Designing a minibinder for the RNA methyltransferase RumA

The target is the 23S rRNA (uracil-5-)-methyltransferase RumA from Negativicutes.

Target sequence: MNQEQAEKLYNIALSYADLKGNETVIDAYCGTGTISLYLAQKAKHVIGIEIIPAAIENAEKNHVKNVEFHAADAADYLLQAAKKGKSADIIVLDPIRAGCSEKVIDVISEIKPKKIVYISCNVSTLARDIERLTQKGYTLQKVQPVDMFPETMHVECVALMSKVAP

Starting minibinder: LSEKATSVYILLEIYIRINPENKEKLKKFQEKLKEAIKDGDDEKIKEILEEMKKNLDPKLYEKIIKAVQ

Backbone model:
Amino acid sequence: MNQEQAEKLYNIALSYADLKGNETVIDAYCGTGTISLYLAQKAKHVIGIEIIPAAIENAEKNHVKNVEFHAADAADYLLQAAKKGKSADIIVLDPIRAGCSEKVIDVISEIKPKKIVYISCNVSTLARDIERLTQKGYTLQKVQPVDMFPETMHVECVALMSKVAP
Amino acid sequence: LSEKATSVYILLEIYIRINPENKEKLKKFQEKLKEAIKDGDDEKIKEILEEMKKNLDPKLYEKIIKAVQ
Repeated sequence: MNQEQAEKLYNIALSYADLKGNETVIDAYCGTGTISLYLAQKAKHVIGIEIIPAAIENAEKNHVKNVEFHAADAADYLLQAAKKGKSADIIVLDPIRAGCSEKVIDVISEIKPKKIVYISCNVSTLARDIERLTQKGYTLQKVQPVDMFPETMHVECVALMSKVAP
Repeated sequence: LSEKATSVYILLEIYIRINPENKEKLKKFQEKLKEAIKDGDDEKIKEILEEMKKNLDPKLYEKIIKAVQ
């Protein structure tokens, strides 16, 4: 995926988040923090989580006052946040091709975000994870593709889910 | 047309899982749509989308189309 397509993907995710400036957003697979920094432009607070410490080290080079980064497993971080009574208005998911673990999906339902923005490179695991989120009371609202590779049917896309019925 | 067809393809993958009573019909449409997209066959894509409108449960069809951006 080239830089232009990546920016389109991030702009769709930002549009779906529909930030007003009062939100706490969790970027659960933040990588080097690019999406977290996009979200921070409009959110009150952003929490970026990434299991790879070197990626967090790079993310911290672009430190912004309203963003905090954590080198952690997404499920473990979210579970601890839920136990401490921490909430988030929006959770952004950008997992690898395997998608989210069931543990992550379960913990998201404990945090009870109003919206989930799911960035996907694998339609099959996206569909599986959406099914699991539907069972937790979330409803699919929108899907936008960014790119498709016709030979492999590899599709990059963004999905919006919320607890509000369509 | 290609972007709309891609959105519908993704939505069919999702609804096959979350609407199991229509699973086999949704799978058939998805397979047809996949091949038409691969072939770049815009006329076949249009035909498939019209077939879906006519043959799917209207509430299900509306949910799918409503989610297209």

All structures and binding effects here are computed predictions, not measurements.

The first variant makes the substitutions I14L, E35Q and K59G in the binder, and it scores far below the starting design. In helix 1, I14 rests against the target's A127, I130 and L140, whereas leucine trades L140 for E131. Positions 35 and 59 have no lasting contact with the target, though glycine may weaken helix 4. The starting design remains the template, the best design so far, on which each variant is built.

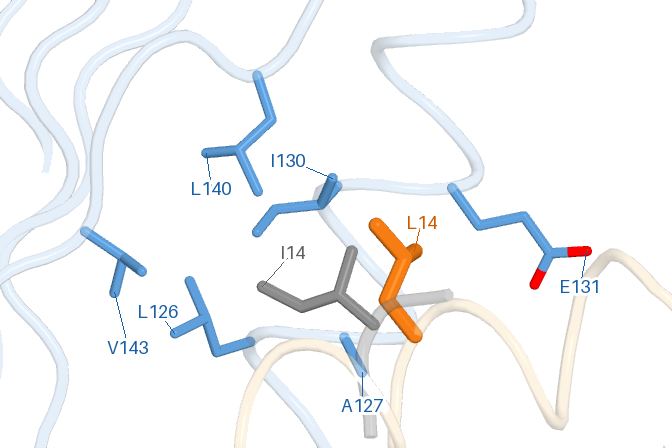
I14L near the target's A127, I130, E131 and L140, with the old side chain in gray, the new one in orange and target residues in blue. Only one of the repeated predictions is pictured each time, with dashes for its possible hydrogen bonds; the text counts only contacts that most of the models share.

With T6I and Q69D, computed binding goes up. Isoleucine touches the same target residues as threonine, P145, M148 and V155, and plausibly suits their nonpolar surface better. At the binder's tail, Q69 lay against the target's Q144, while D69 hydrogen bonds to Y16, leans on K142 and forms a backbone hydrogen bond with V143. The binder's K66 also gains a backbone hydrogen bond to K142. Either substitution could be responsible, and both enter the template.

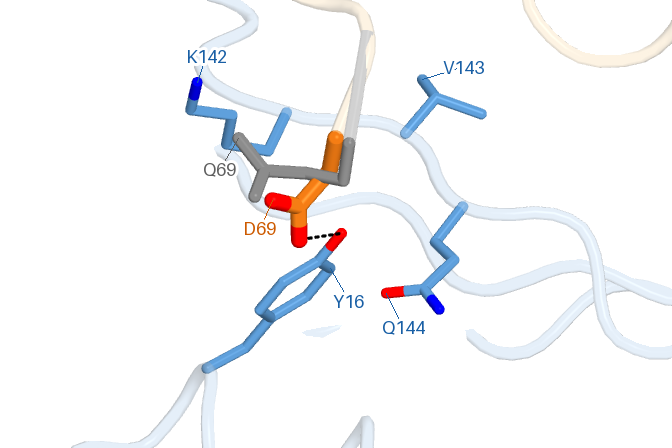
Q69D with the target's Y16, K142, V143 and Q144.

A variant carrying S7I, I10V and K34V underperforms in silico. I10 fills a hydrophobic patch formed by the target's V123, V143, V155 and C157, and the shorter valine reaches only V155. That loss may outweigh the firmer contact of I7 with the target's P145. In helix 2, V34 meets the target's M153 as lysine did.

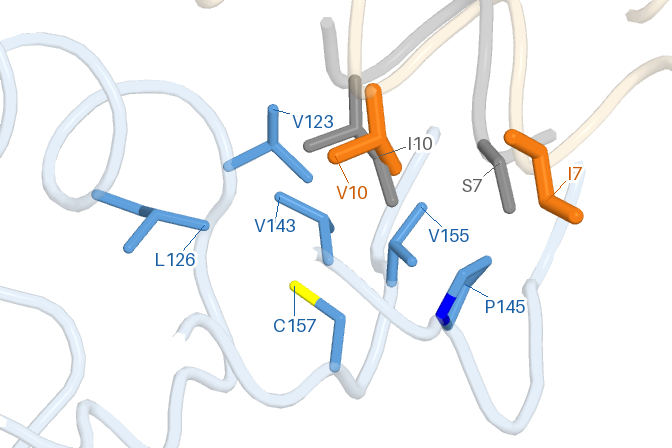
I10V and S7I beside the target's V123, V143, P145, V155 and C157.

Combining I10M, R17Y and I18P makes predicted affinity much lower. No reliable binding arrangement emerges, so there are no new contacts to read. All three positions face the target from helix 1, and proline is a natural suspect because it disrupts helical hydrogen bonding.

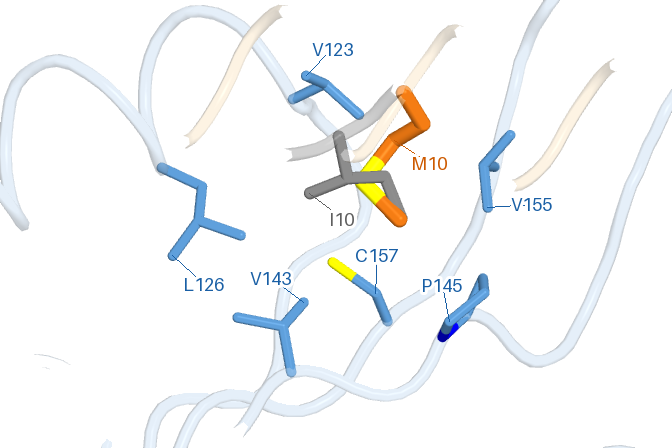
I10M and the target's V123, V143, V155 and C157.

The pair K66V and A67L, in helix 4, is predicted to bind much worse. A67 forms a backbone hydrogen bond with V143 in a target strand. Leucine lies against L140 and Q141 instead, and the bonds from both positions 66 and 67 disappear. A larger side chain may keep the two backbones from approaching closely.

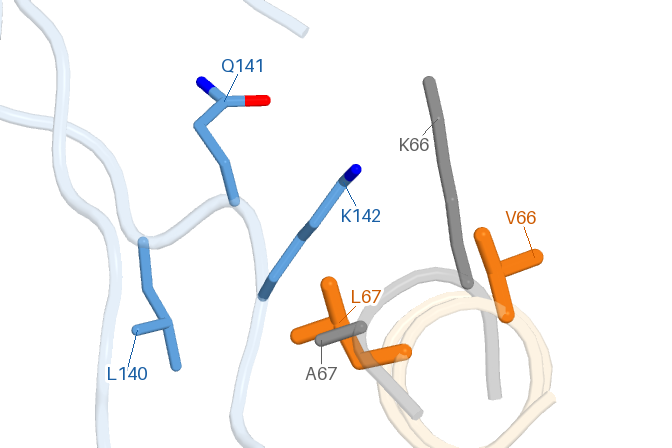
A67L and K66V alongside the target's L140, Q141 and K142.

I6V, Y9I and D42E together send computed binding sharply down. V6 keeps the target's P145 and M148 but loses V155, and I9 only grazes M153, on which tyrosine rested. Position 42 stays off the interface. The smaller side chains seem to leave this nonpolar surface underfilled.

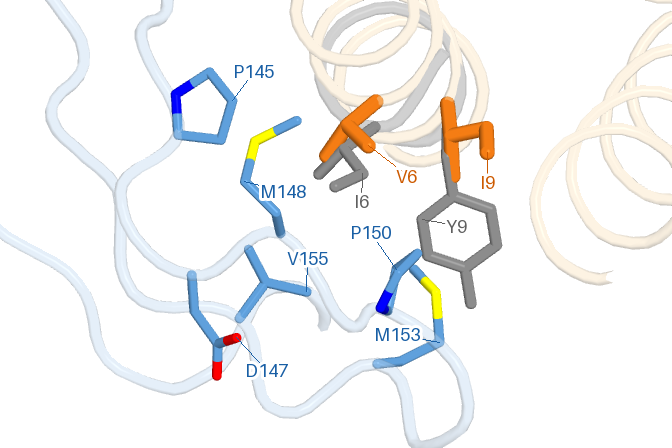
I6V and Y9I with the target's P145, M148, M153 and V155.

Next come E3M, K34W and A67D, which score far below the template. W34 extends beyond the target's M153 to M148 and P150, but M3 cannot keep glutamate's salt bridge to the target's K8. D67 loses the backbone bond to V143, and the binder's K66 loses its bond too. The added surface apparently does not make up for these losses.

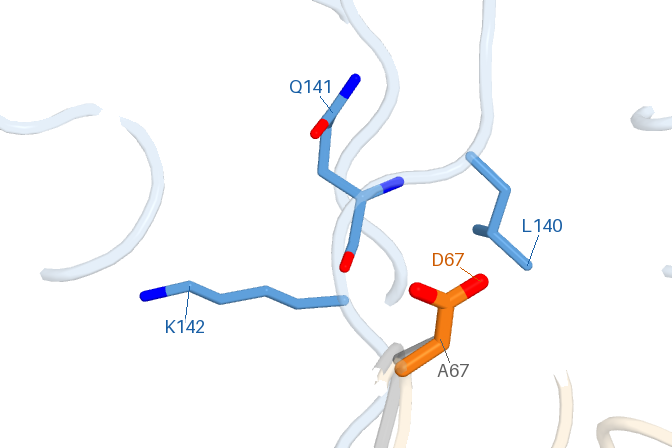
A67D next to the target's L140, Q141 and K142.

With L11W, R17V and A67V, the design underperforms badly in silico, and the model cannot place it with confidence. In the template, L11 and A67 both meet the target's V143, so enlarging them may crowd that strand. Valine is also much shorter than R17, which spans the target's A127, R128 and E131.

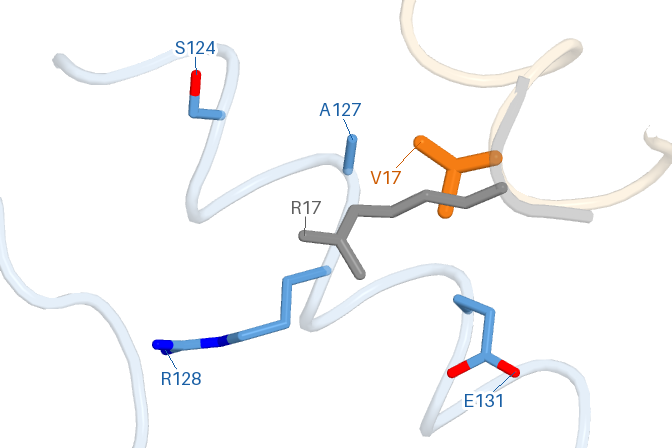
R17V and the target's A127, R128 and E131.

Predicted affinity is also much lower for E3Q, L11F and R17A. Q3 gives up the salt bridge to the target's K8, and F11 moves from V143 to L140. A17 retains only A127, losing R128 and the salt bridge to E131. Hydrogen bonds from the binder's K66 and D69 vanish too, so the cost may be spread widely.

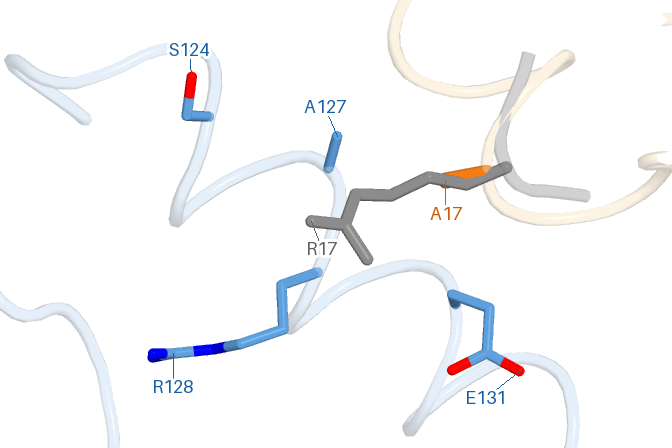
R17A with the target's A127, R128 and E131.

The variant with S7N, K66R and A67P is predicted to bind far worse. N7 settles against the target's P145, but R66 has no stable contact and P67 only brushes the strand. Proline lacks the amide hydrogen that a backbone uses to donate a hydrogen bond, which may help explain why the link to the target's V143 goes and the binder shifts.

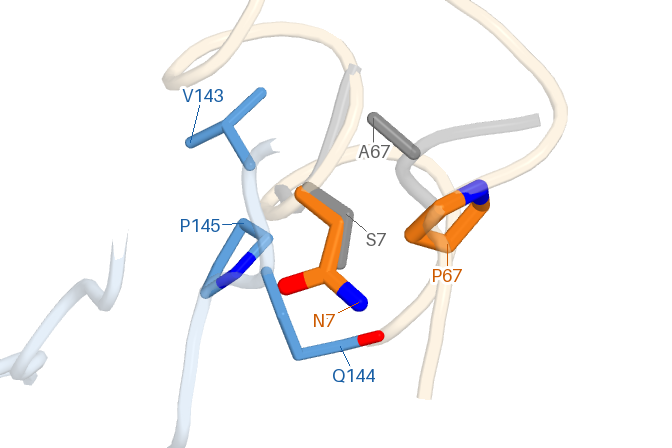
A67P and S7N near the target's V143, Q144 and P145, with the old binder laid onto the new pose.

After E13A and I18M, computed binding drops steeply. E13 lies across the target's V123 and A127, which alanine hardly reaches, and the binder's I10 also loses V123. M18 adds the target's T134 to its contact with E131. Glutamate's carbon chain may be useful packing material here, despite its charged tip.

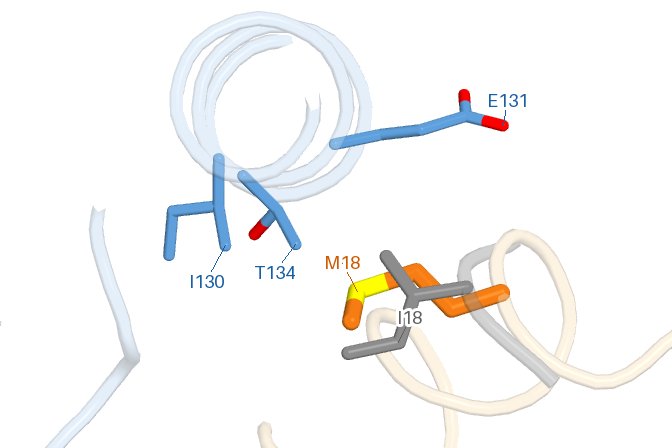
I18M beside the target's I130, E131 and T134.

Y9H, L11F and R17D score far below the template and yield no dependable complex. Aspartate would put a negative charge near the target's E131, where arginine formed a salt bridge, so repulsion is plausible. Histidine also offers the target's M153 a smaller, more polar ring.

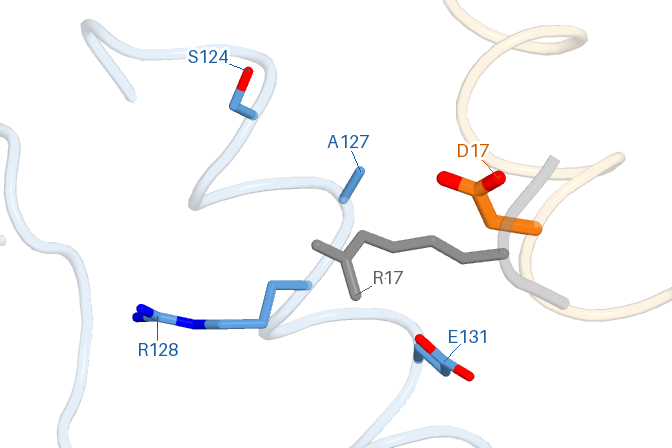
R17D and the target's A127, R128 and E131.

For I10R, E13D and A67M, predicted affinity is far lower, again with no trustworthy placement. Arginine would bring a charge into the hydrophobic patch around the target's V123 and V155, a likely penalty. The other substitutions shorten position 13 and add bulk beside the target strand.

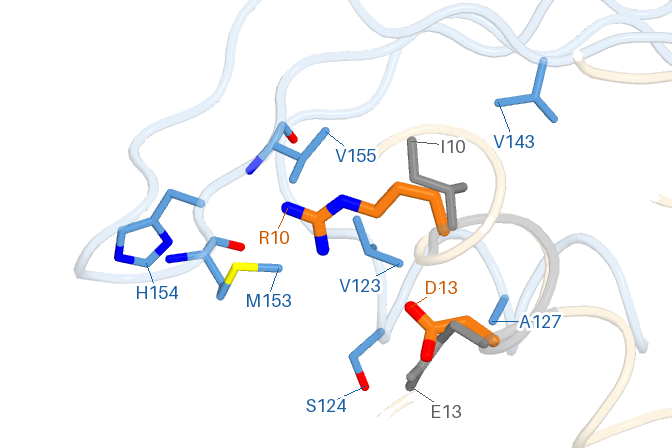
I10R and E13D near the target's V123, S124, A127 and V155, with the variant laid onto the earlier design's pose.

The combination of Y9W, R17Y and K34E outperforms the template in silico. W9 keeps the target's M153 and adds V123. Y17 covers A127, R128 and E131 as arginine did, without the salt bridge, and E34 still touches M153. Broad aromatic faces may suit these spots, though no substitution is tested alone. R17Y also appeared with I10M and I18P, which now look the likelier causes of that drop. The template takes on W9, Y17 and E34.

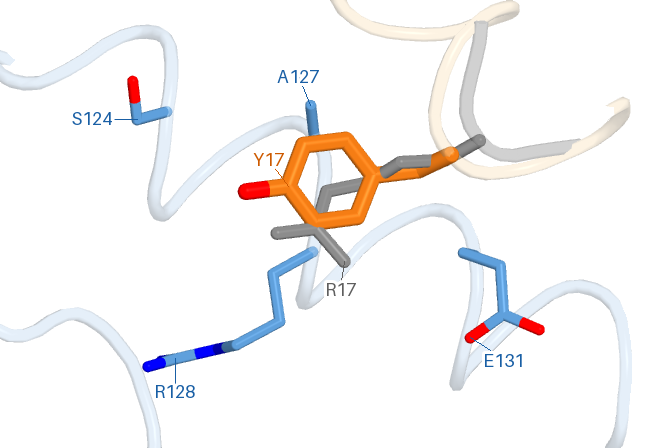
R17Y against the target's A127, R128 and E131.

I10E, I14Y and A67V are predicted to bind much worse than this new template, and the binder's position becomes uncertain. Glutamate would bury a charge in the nonpolar patch, while tyrosine may be too large for the space by the target's A127, I130 and L140. Valine once more enlarges position 67.

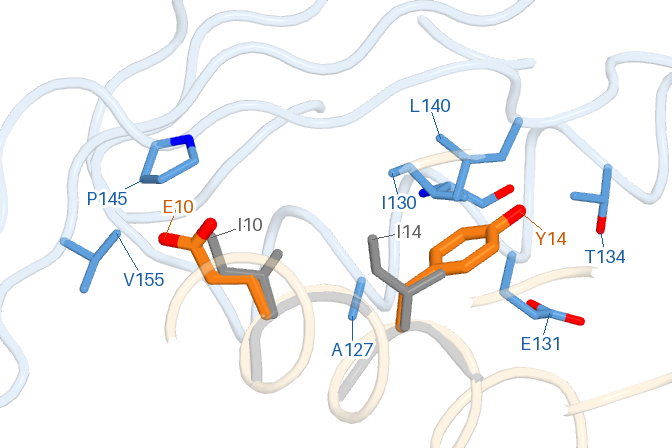
I10E and I14Y near the target's A127, I130, L140 and V155, with the variant laid onto the earlier design's pose.

With I14V, E34R and D69A, computed binding goes down. V14 and R34 keep their predecessors' partners. A69 retains the backbone bond to the target's V143 and touches Q144, but loses the hydrogen bond to Y16 and the packing on Y16 and K142. This fits a useful role for aspartate, although valine may also fill its site less well.

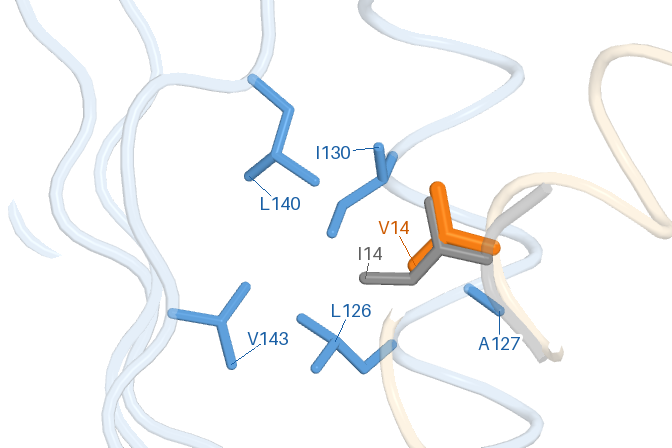
I14V with the target's A127, I130 and L140.

A variant bearing I14N, I37Y and V68K scores far below the template. The binder docks differently: N14 ends up on the target's P145, Y37 leaves M153 and skims T134, and K68 sits loosely by S124. Putting polar asparagine in place of a hydrophobic anchor may be what unsettles it.

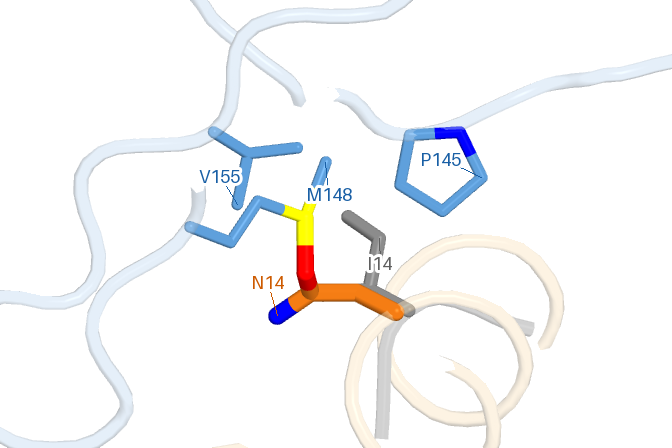
I14N near the target's P145, M148 and V155, with the old binder laid onto the new pose.

I10L and E34Q make predicted affinity much lower. L10 holds the target's V123, V143 and C157 but misses V155, which the binder's I6 also loses. Q34 stays on the target's M153 while the binder's I37 and K38 come away from it. Leucine is the same size as isoleucine, so the position of the branch may matter.

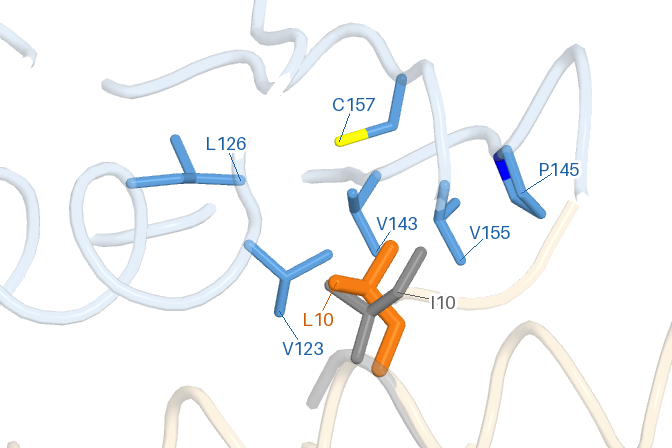
I10L among the target's V123, V143, V155 and C157.

E13S, I18L and I37L underperform in silico. In this template E13 packs against the target's V123 and hydrogen bonds to S124, and serine loses the bond and most of the packing. L18 adds the target's I130 to E131 and T134, and L37 keeps M153. As with alanine, a short residue at 13 seems the likeliest cost.

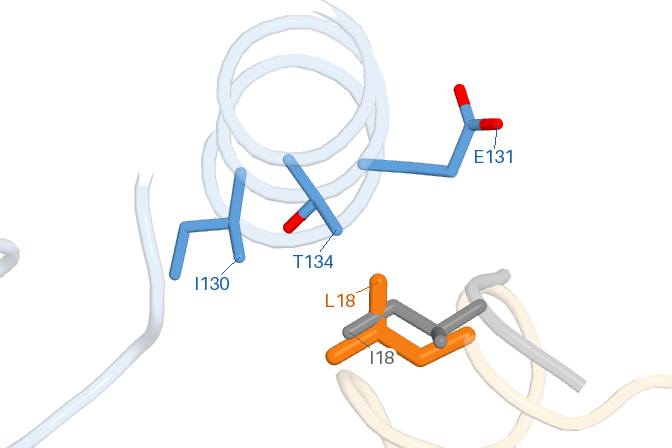
I18L beside the target's I130, E131 and T134.

The best design therefore carries T6I, Y9W, R17Y, K34E and Q69D. It is predicted to bind far better than the starting design, with a confidently modelled interface.

Final minibinder: LSEKAISVWILLEIYIYINPENKEKLKKFQEKLEEAIKDGDDEKIKEILEEMKKNLDPKLYEKIIKAVD

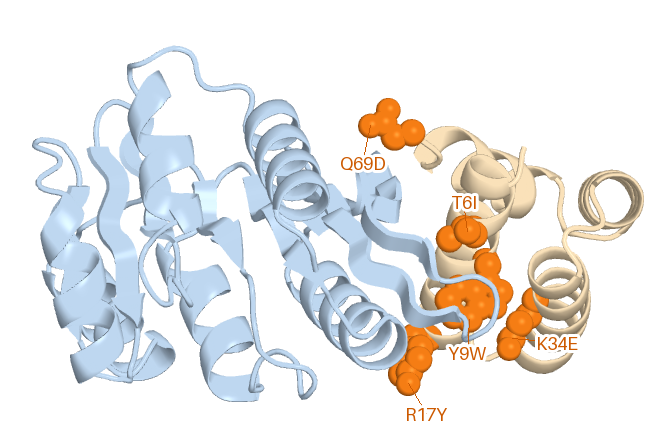
The final complex, with the target in pale blue, the binder in pale orange and the side chains that differ from the start as orange spheres.

Since substitutions always came in groups, the lessons for single positions are inferences. The predictions favor a closely fitted hydrophobic face on helix 1, with isoleucine at 6 for the target's P145, M148 and V155, at 10 for V123, V143, V155 and C157, and at 14 for A127, I130 and L140. Every variant replacing I10 or I14 scores lower, even with leucine or valine. Around this core they favor tryptophan at 9, leucine at 11, the long glutamate at 13 and tyrosine at 17, with helix 2 residues 34, 37 and 38 resting on the target's M153.

At the binder's C-terminus, the predictions favor backbone hydrogen bonds to the target's K142 and V143, with a small alanine at 67 and an aspartate at 69 that reaches the target's Y16. They disfavor charged or polar residues at 10 and 14, short side chains at 13 and 17, added bulk at 11 and 67, and proline in the contacting helices.